# Fitting a nanobody to MreC

How does a binder cover greasy side chains without stranding the polar groups among them? That is the problem posed by this site on the cell shape-determining protein MreC, from a marine metagenome. Its strands and loops mix hydrophobic residues with amides and an acid, which need new hydrogen-bond partners if they lose their water.

Target sequence: MLKEQLIQFTLMNSELESYHQENVRLKEMLNFTINQPLHFITANVVNHNFGLPTNSITIDVGAKDSIVENLTVMDENGLLGKTIQVGDHAALTQLITDKNFRVSIRIGQDRALGLFIPTHGKYGLLEGVRKSMPLTEGEIAYTSGISEIYPPNIPVARVVSIKRDENNPFQHIVVELVGSLENLDYVFVIL

Starting nanobody: QVQLQESGGGLVQPGGSLRLSCAASGRTVSAFAMGWFRQAPGKGREFVASIDPSGSDTDYTDSVKGRFTISRDNAKNTMYLQMNNLKPEDTATYYCARGLIAQPMTSAEGYLHWGQGTQVTVSS

Numbering runs sequentially along each chain, without an antibody scheme. All structures and effects here come from computation, and none from experiment.

At the start, the nanobody's CDR3 lays L100 and I101 over a patch formed by target L38, F40, M74, I154 and F188, while CDR1 meets target I140 and P155. Every substitution is in the nanobody, and each variant is compared with the working design, the best so far.

## The rim of the interface

What happens when CDR3 takes E109I and G110D together?

Result: The modelled interaction gets weaker. Both original residues only graze the target. I109 and D110 now lean on target P37, and D110 hydrogen-bonds to the target's L38 backbone, but binder L100 loses target L38 and binder I101 loses target M74. Gains at the rim may come at the centre's expense.

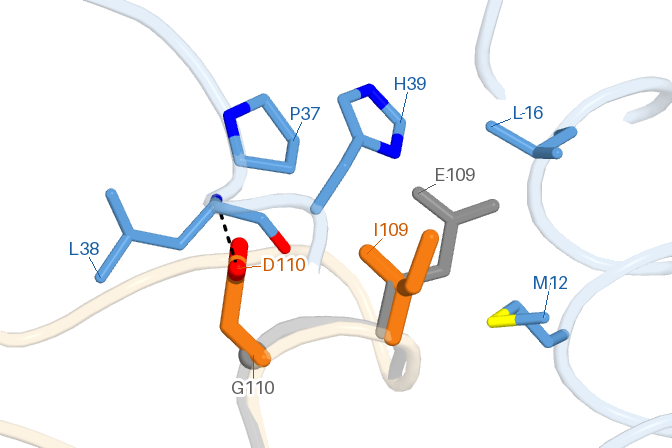
E109I and G110D near target P37, L38 and H39, with the old binder laid onto the new pose; old side chains are gray, new ones orange and target residues blue. These views use one predicted model apiece and draw its polar contacts as dashes; the text counts only contacts that most of the models share.

What about R27K in CDR1 with P53V in CDR2?

Result: The pair is predicted to be deleterious. R27 had formed a salt bridge with target E76 and a hydrogen bond with N77, while P53 skimmed target Y142. The variant cannot be placed reliably, so contacts do not show which substitution is responsible.

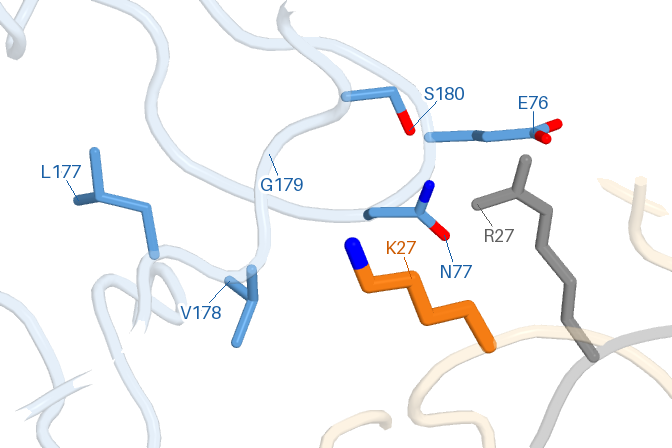
R27K beside target E76 and N77.

Does shortening a CDR3 side chain with L112V matter?

Result: It is predicted to be neutral. Leucine rests against target F40, E76 and F188, whereas valine just reaches F188. Binder M105 picks up target L38, perhaps compensating. Leucine stays.

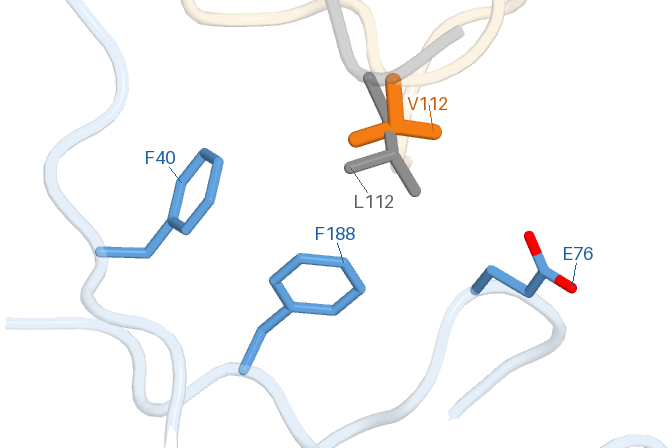
L112V with target F40, E76 and F188.

How does an aromatic ring fare in CDR2, with D59Y?

Result: The predicted effect is deleterious. Aspartate brushes target N35, and tyrosine instead lies against target I34. That added contact does not explain the loss.

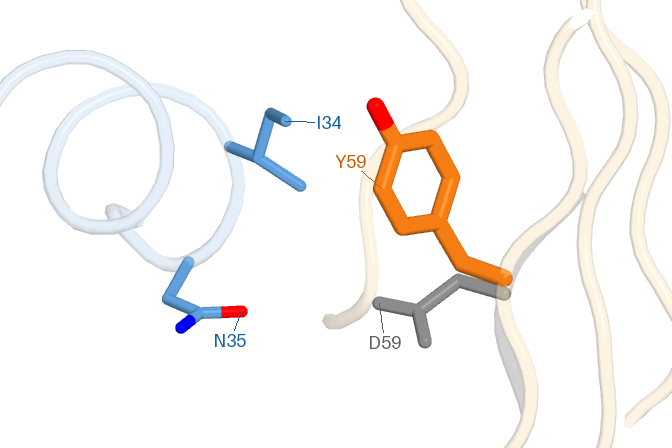
D59Y near target I34 and N35.

What if R27M removes a charge from CDR1?

Result: The modelled interaction is essentially unchanged. Methionine gives up the bonds to target E76 and N77 and finds no lasting partner. The salt bridge seems dispensable, perhaps because water competes for it. The working design keeps arginine.

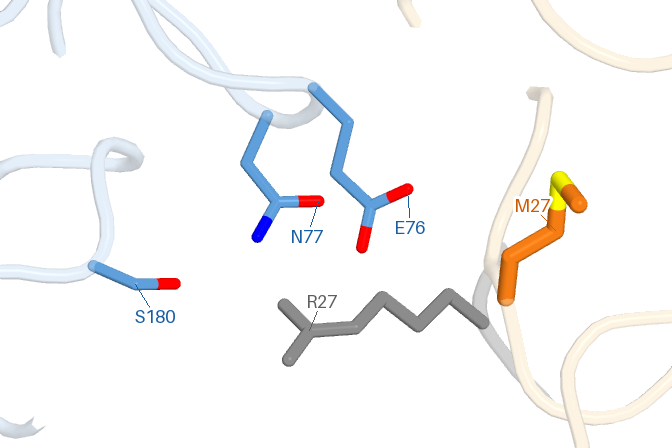
R27M near target E76, N77 and S180.

And if G110R adds a charge to CDR3?

Result: The modelled interaction gets much weaker. Glycine sits lightly beside target L38, and with arginine no trustworthy pose emerges. A long, charged side chain may be hard to accommodate here.

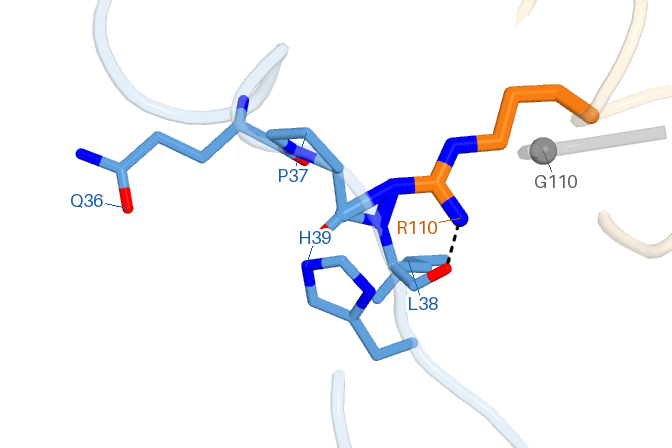
G110R beside target Q36, P37, L38 and H39.

What does D57Y do in CDR2?

Result: It is predicted to be strongly deleterious. D57 has no stable target contact, yet replacing it leaves the binding pose uncertain. Contacts offer no explanation, though an effect on loop shape is possible.

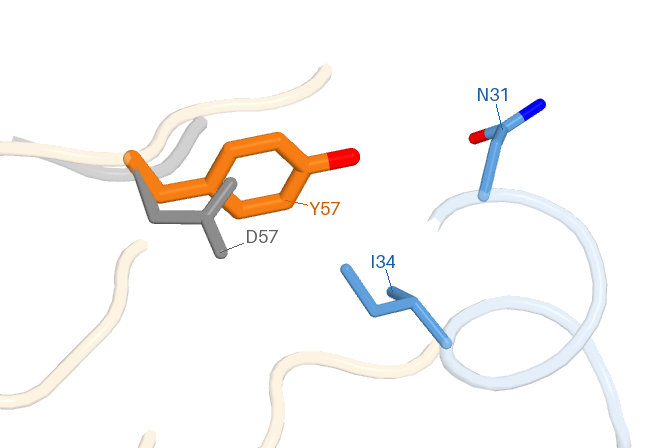
D57Y with target N31 and I34.

## The hydrophobic centre and its neighbours

How do F32W in CDR1 and L100M in CDR3 fare together?

Result: The modelled interaction weakens sharply. F32 had nestled against target N77 and P155, and L100 against target L38, F40, M74 and F188. The variant has no dependable pose, and this pair alone cannot separate the two effects.

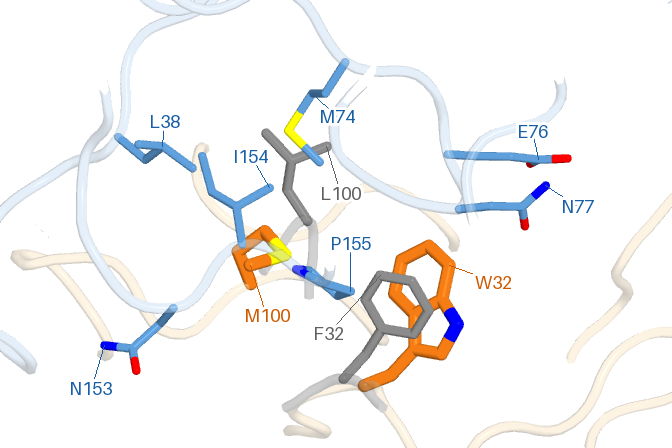
F32W and L100M near target M74, N77 and P155, with the variant laid onto the earlier design's pose.

What does L100M do by itself?

Result: It is predicted to be beneficial, and it joins the working design. Methionine touches the same target residues as leucine, although binder I101 loses target L38. Its flexible, unbranched chain may fit the patch more comfortably. This also points to F32W, perhaps through its bulk, as the trouble in the previous pair.

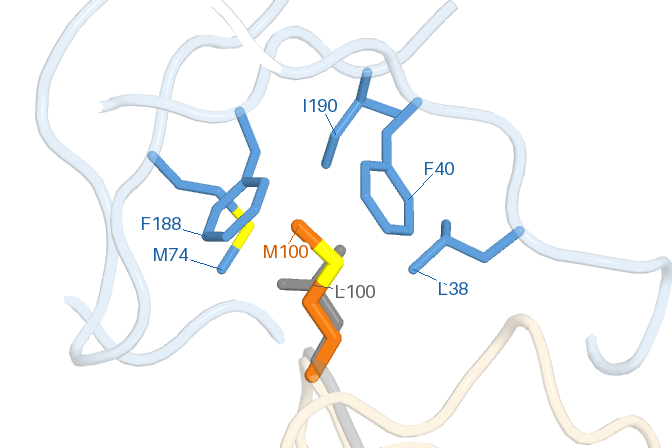
L100M among target L38, F40, M74 and F188.

What follows from S54F in CDR2 with G110N in CDR3?

Result: The modelled interaction gets stronger, and both are carried forward. S54 had no regular partner, but phenylalanine meets the ring of target Y142. Where glycine made only glancing contact, N110 rests on target L38 and hydrogen-bonds to its backbone. Binder I101 regains L38 as M100 releases it. Either substitution, or both, could supply the gain.

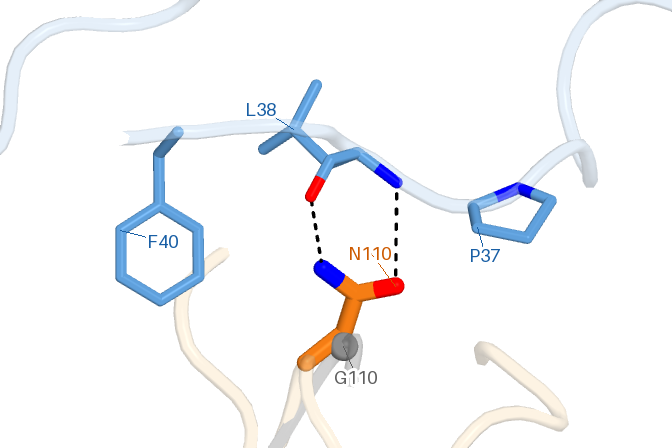
G110N beside target P37, L38 and F40.

How does CDR3 respond to R98M with A102F?

Result: The prediction is strongly deleterious, with no settled pose. R98 had hydrogen-bonded to the backbone of target E76, which methionine's side chain cannot do. A102 had fitted against target Y142 and N153, bonding backbone to backbone with N153, and a ring might crowd that close approach.

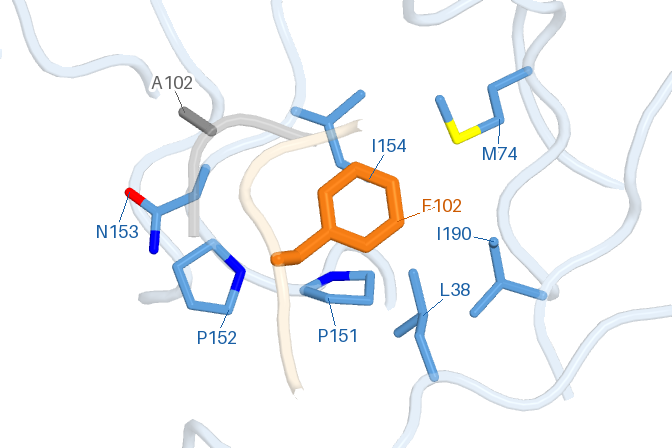
A102F near target P152, N153 and I154, with the variant laid onto the earlier design's pose.

## CDR1 and the flanks of CDR3

What is the effect of A31R in CDR1?

Result: The modelled interaction becomes far weaker, and the pose is uncertain. Alanine had touched target I140 and P155 while making a backbone hydrogen bond with Y142. Those nonpolar neighbours probably offer little compensation for burying a charge.

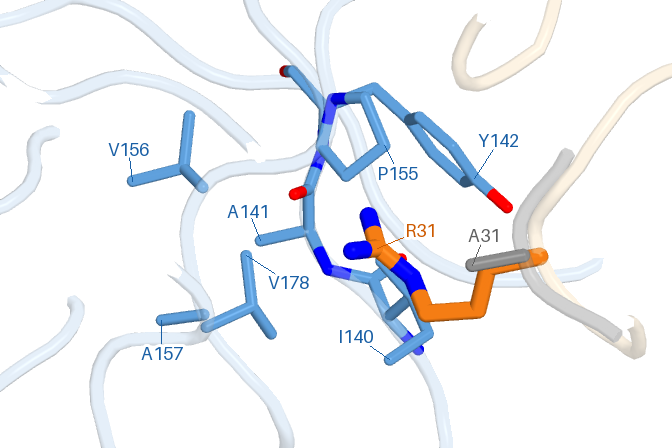
A31R near target I140, Y142 and P155, with the variant laid onto the earlier design's pose.

And a large ring nearby, with R27W?

Result: This substitution is predicted to be neutral and is not kept. In the working design, R27 now only skims target N77 and L177. Tryptophan lies against target R158 and V178, while binder Q103 loses its hydrogen bond to target N35. Position 27 again looks tolerant.

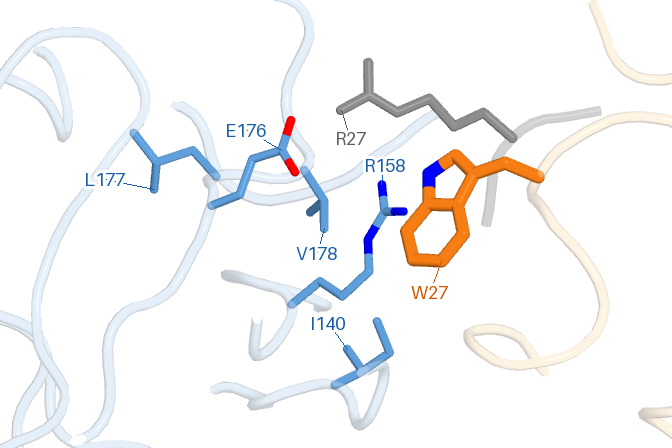
R27W with target I140, R158 and V178.

Where does L112R in CDR3 lead?

Result: The modelled interaction weakens. Leucine had contacted target E76 and F188; arginine keeps F188 and hydrogen-bonds to target T42. Binder T28 and A31 gain contacts with target V178 and Y142, respectively, but binder F54, I101 and N110 lose theirs with target Y142, M74 and L38. The new bond apparently does not repay that rearrangement.

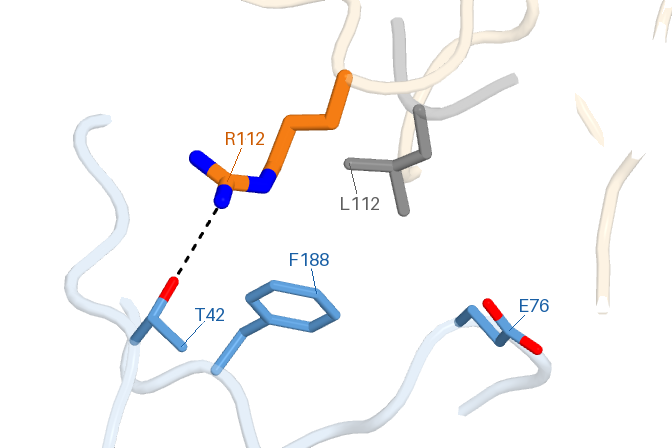
L112R with target T42, E76 and F188.

What about A31M in CDR1 with Q103S in CDR3?

Result: The combination is predicted to be beneficial, and both enter the working design. M31 keeps alanine's contacts and extends to target V178, suggesting room for an uncharged chain. S103 retains glutamine's hydrogen bond to target N153 but gives up I34 and N35. Binder E109 gains a hydrogen bond to target H39, and binder I101 loses target N153. Neither substitution can be credited alone.

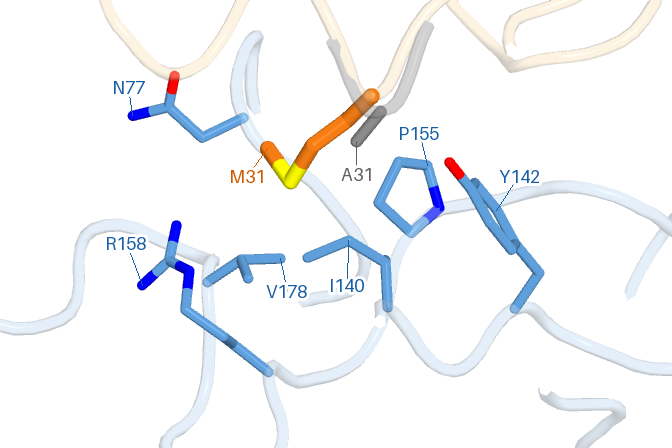
A31M among target I140, Y142, P155 and V178.

What happens when R98S and E109D shorten two CDR3 side chains?

Result: The modelled interaction is much weaker, and the binder cannot be positioned with confidence. Shorter chains may fail to reach the target's E76 backbone and H39, respectively. Both variants lacking R98 fare badly, though each carries a second substitution.

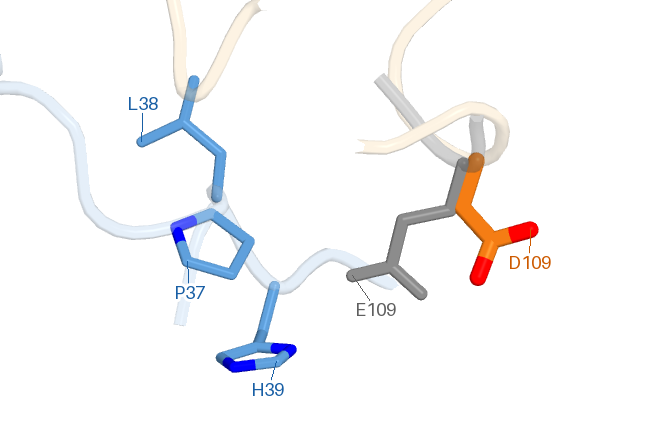
E109D near target P37, L38 and H39, with the variant laid onto the earlier design's pose.

How do S103R and N110E fare in the same loop?

Result: They are predicted to be strongly deleterious. R103 trades serine's hydrogen bond to target N153 for bonds to N35 and the Q36 backbone. E110 keeps the bond to target L38's backbone but loses the packing there. Binder I101 regains target N153, while binder M105 and E109 lose target P37 and H39. The new charges may cost more to strip of water than they return.

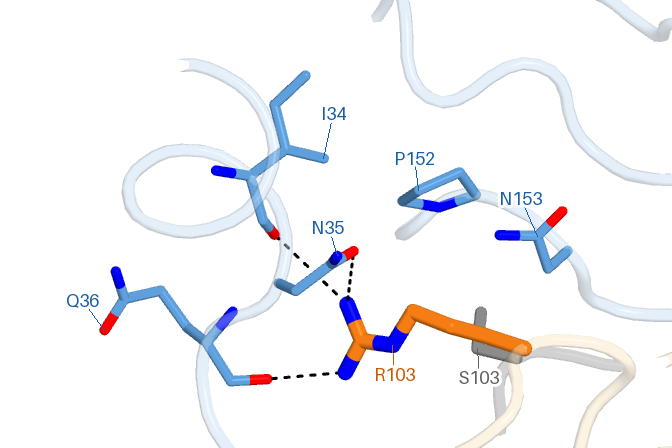
S103R near target N35, Q36 and N153.

What comes of M31A in CDR1 with N110D in CDR3?

Result: The modelled interaction falls off steeply. Alanine no longer reaches target V178. D110 keeps the backbone bond to target L38 but shifts its packing to P37, and binder E109 loses target H39. Lost nonpolar contact and an added charge could both contribute.

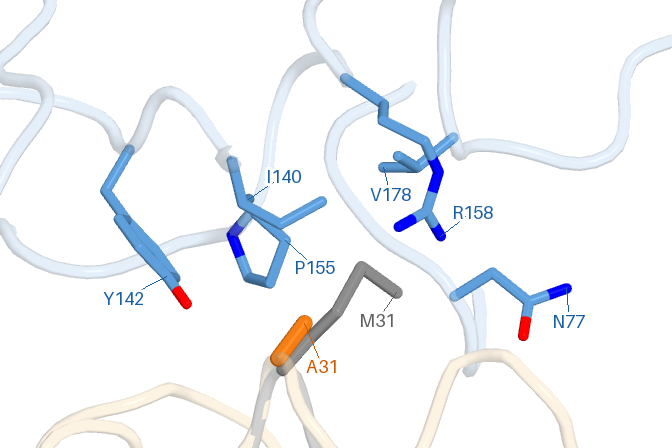
M31A with target I140, P155 and V178.

## What this target wants from a binder

The best design carries A31M, S54F, L100M, Q103S and G110N. Its modelled interaction is far stronger than the starting nanobody's, and its interface is predicted with confidence.

Final nanobody: QVQLQESGGGLVQPGGSLRLSCAASGRTVSMFAMGWFRQAPGKGREFVASIDPFGSDTDYTDSVKGRFTISRDNAKNTMYLQMNNLKPEDTATYYCARGMIASPMTSAENYLHWGQGTQVTVSS

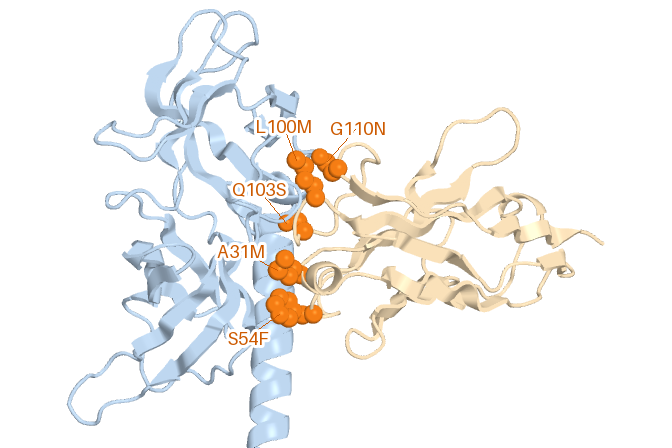
The final complex, with the target pale blue, the binder pale orange and side chains that differ from the start as orange spheres.

The predictions favor a nonpolar centre, with binder M100 and I101 covering target L38, F40, M74, I154 and F188, and L112 or the smaller valine alongside. On the neighbouring surface, binder M31 and F32 flank target P155, M31 reaches I140 and V178, and F54 meets Y142. Of the substitutions kept, only L100M is tested alone.

Around this centre, the favored design pairs polar groups closely: binder R98 and H113 with target E76, a small A102 and S103 with target N153, E109 with target H39, and a neutral N110 with the target's L38 backbone. Binder position 27 has more freedom, accepting methionine or tryptophan.

The predictions argue against arginine at binder positions 31, 110 and 112, and tyrosine at 57 or 59. Paired substitutions also cast doubt on an acid at 110, bulkier residues at 32 or 102, and replacing R98. Extra contacts at the rim are not enough in themselves, and the modelled fit of the whole interface decides whether they help.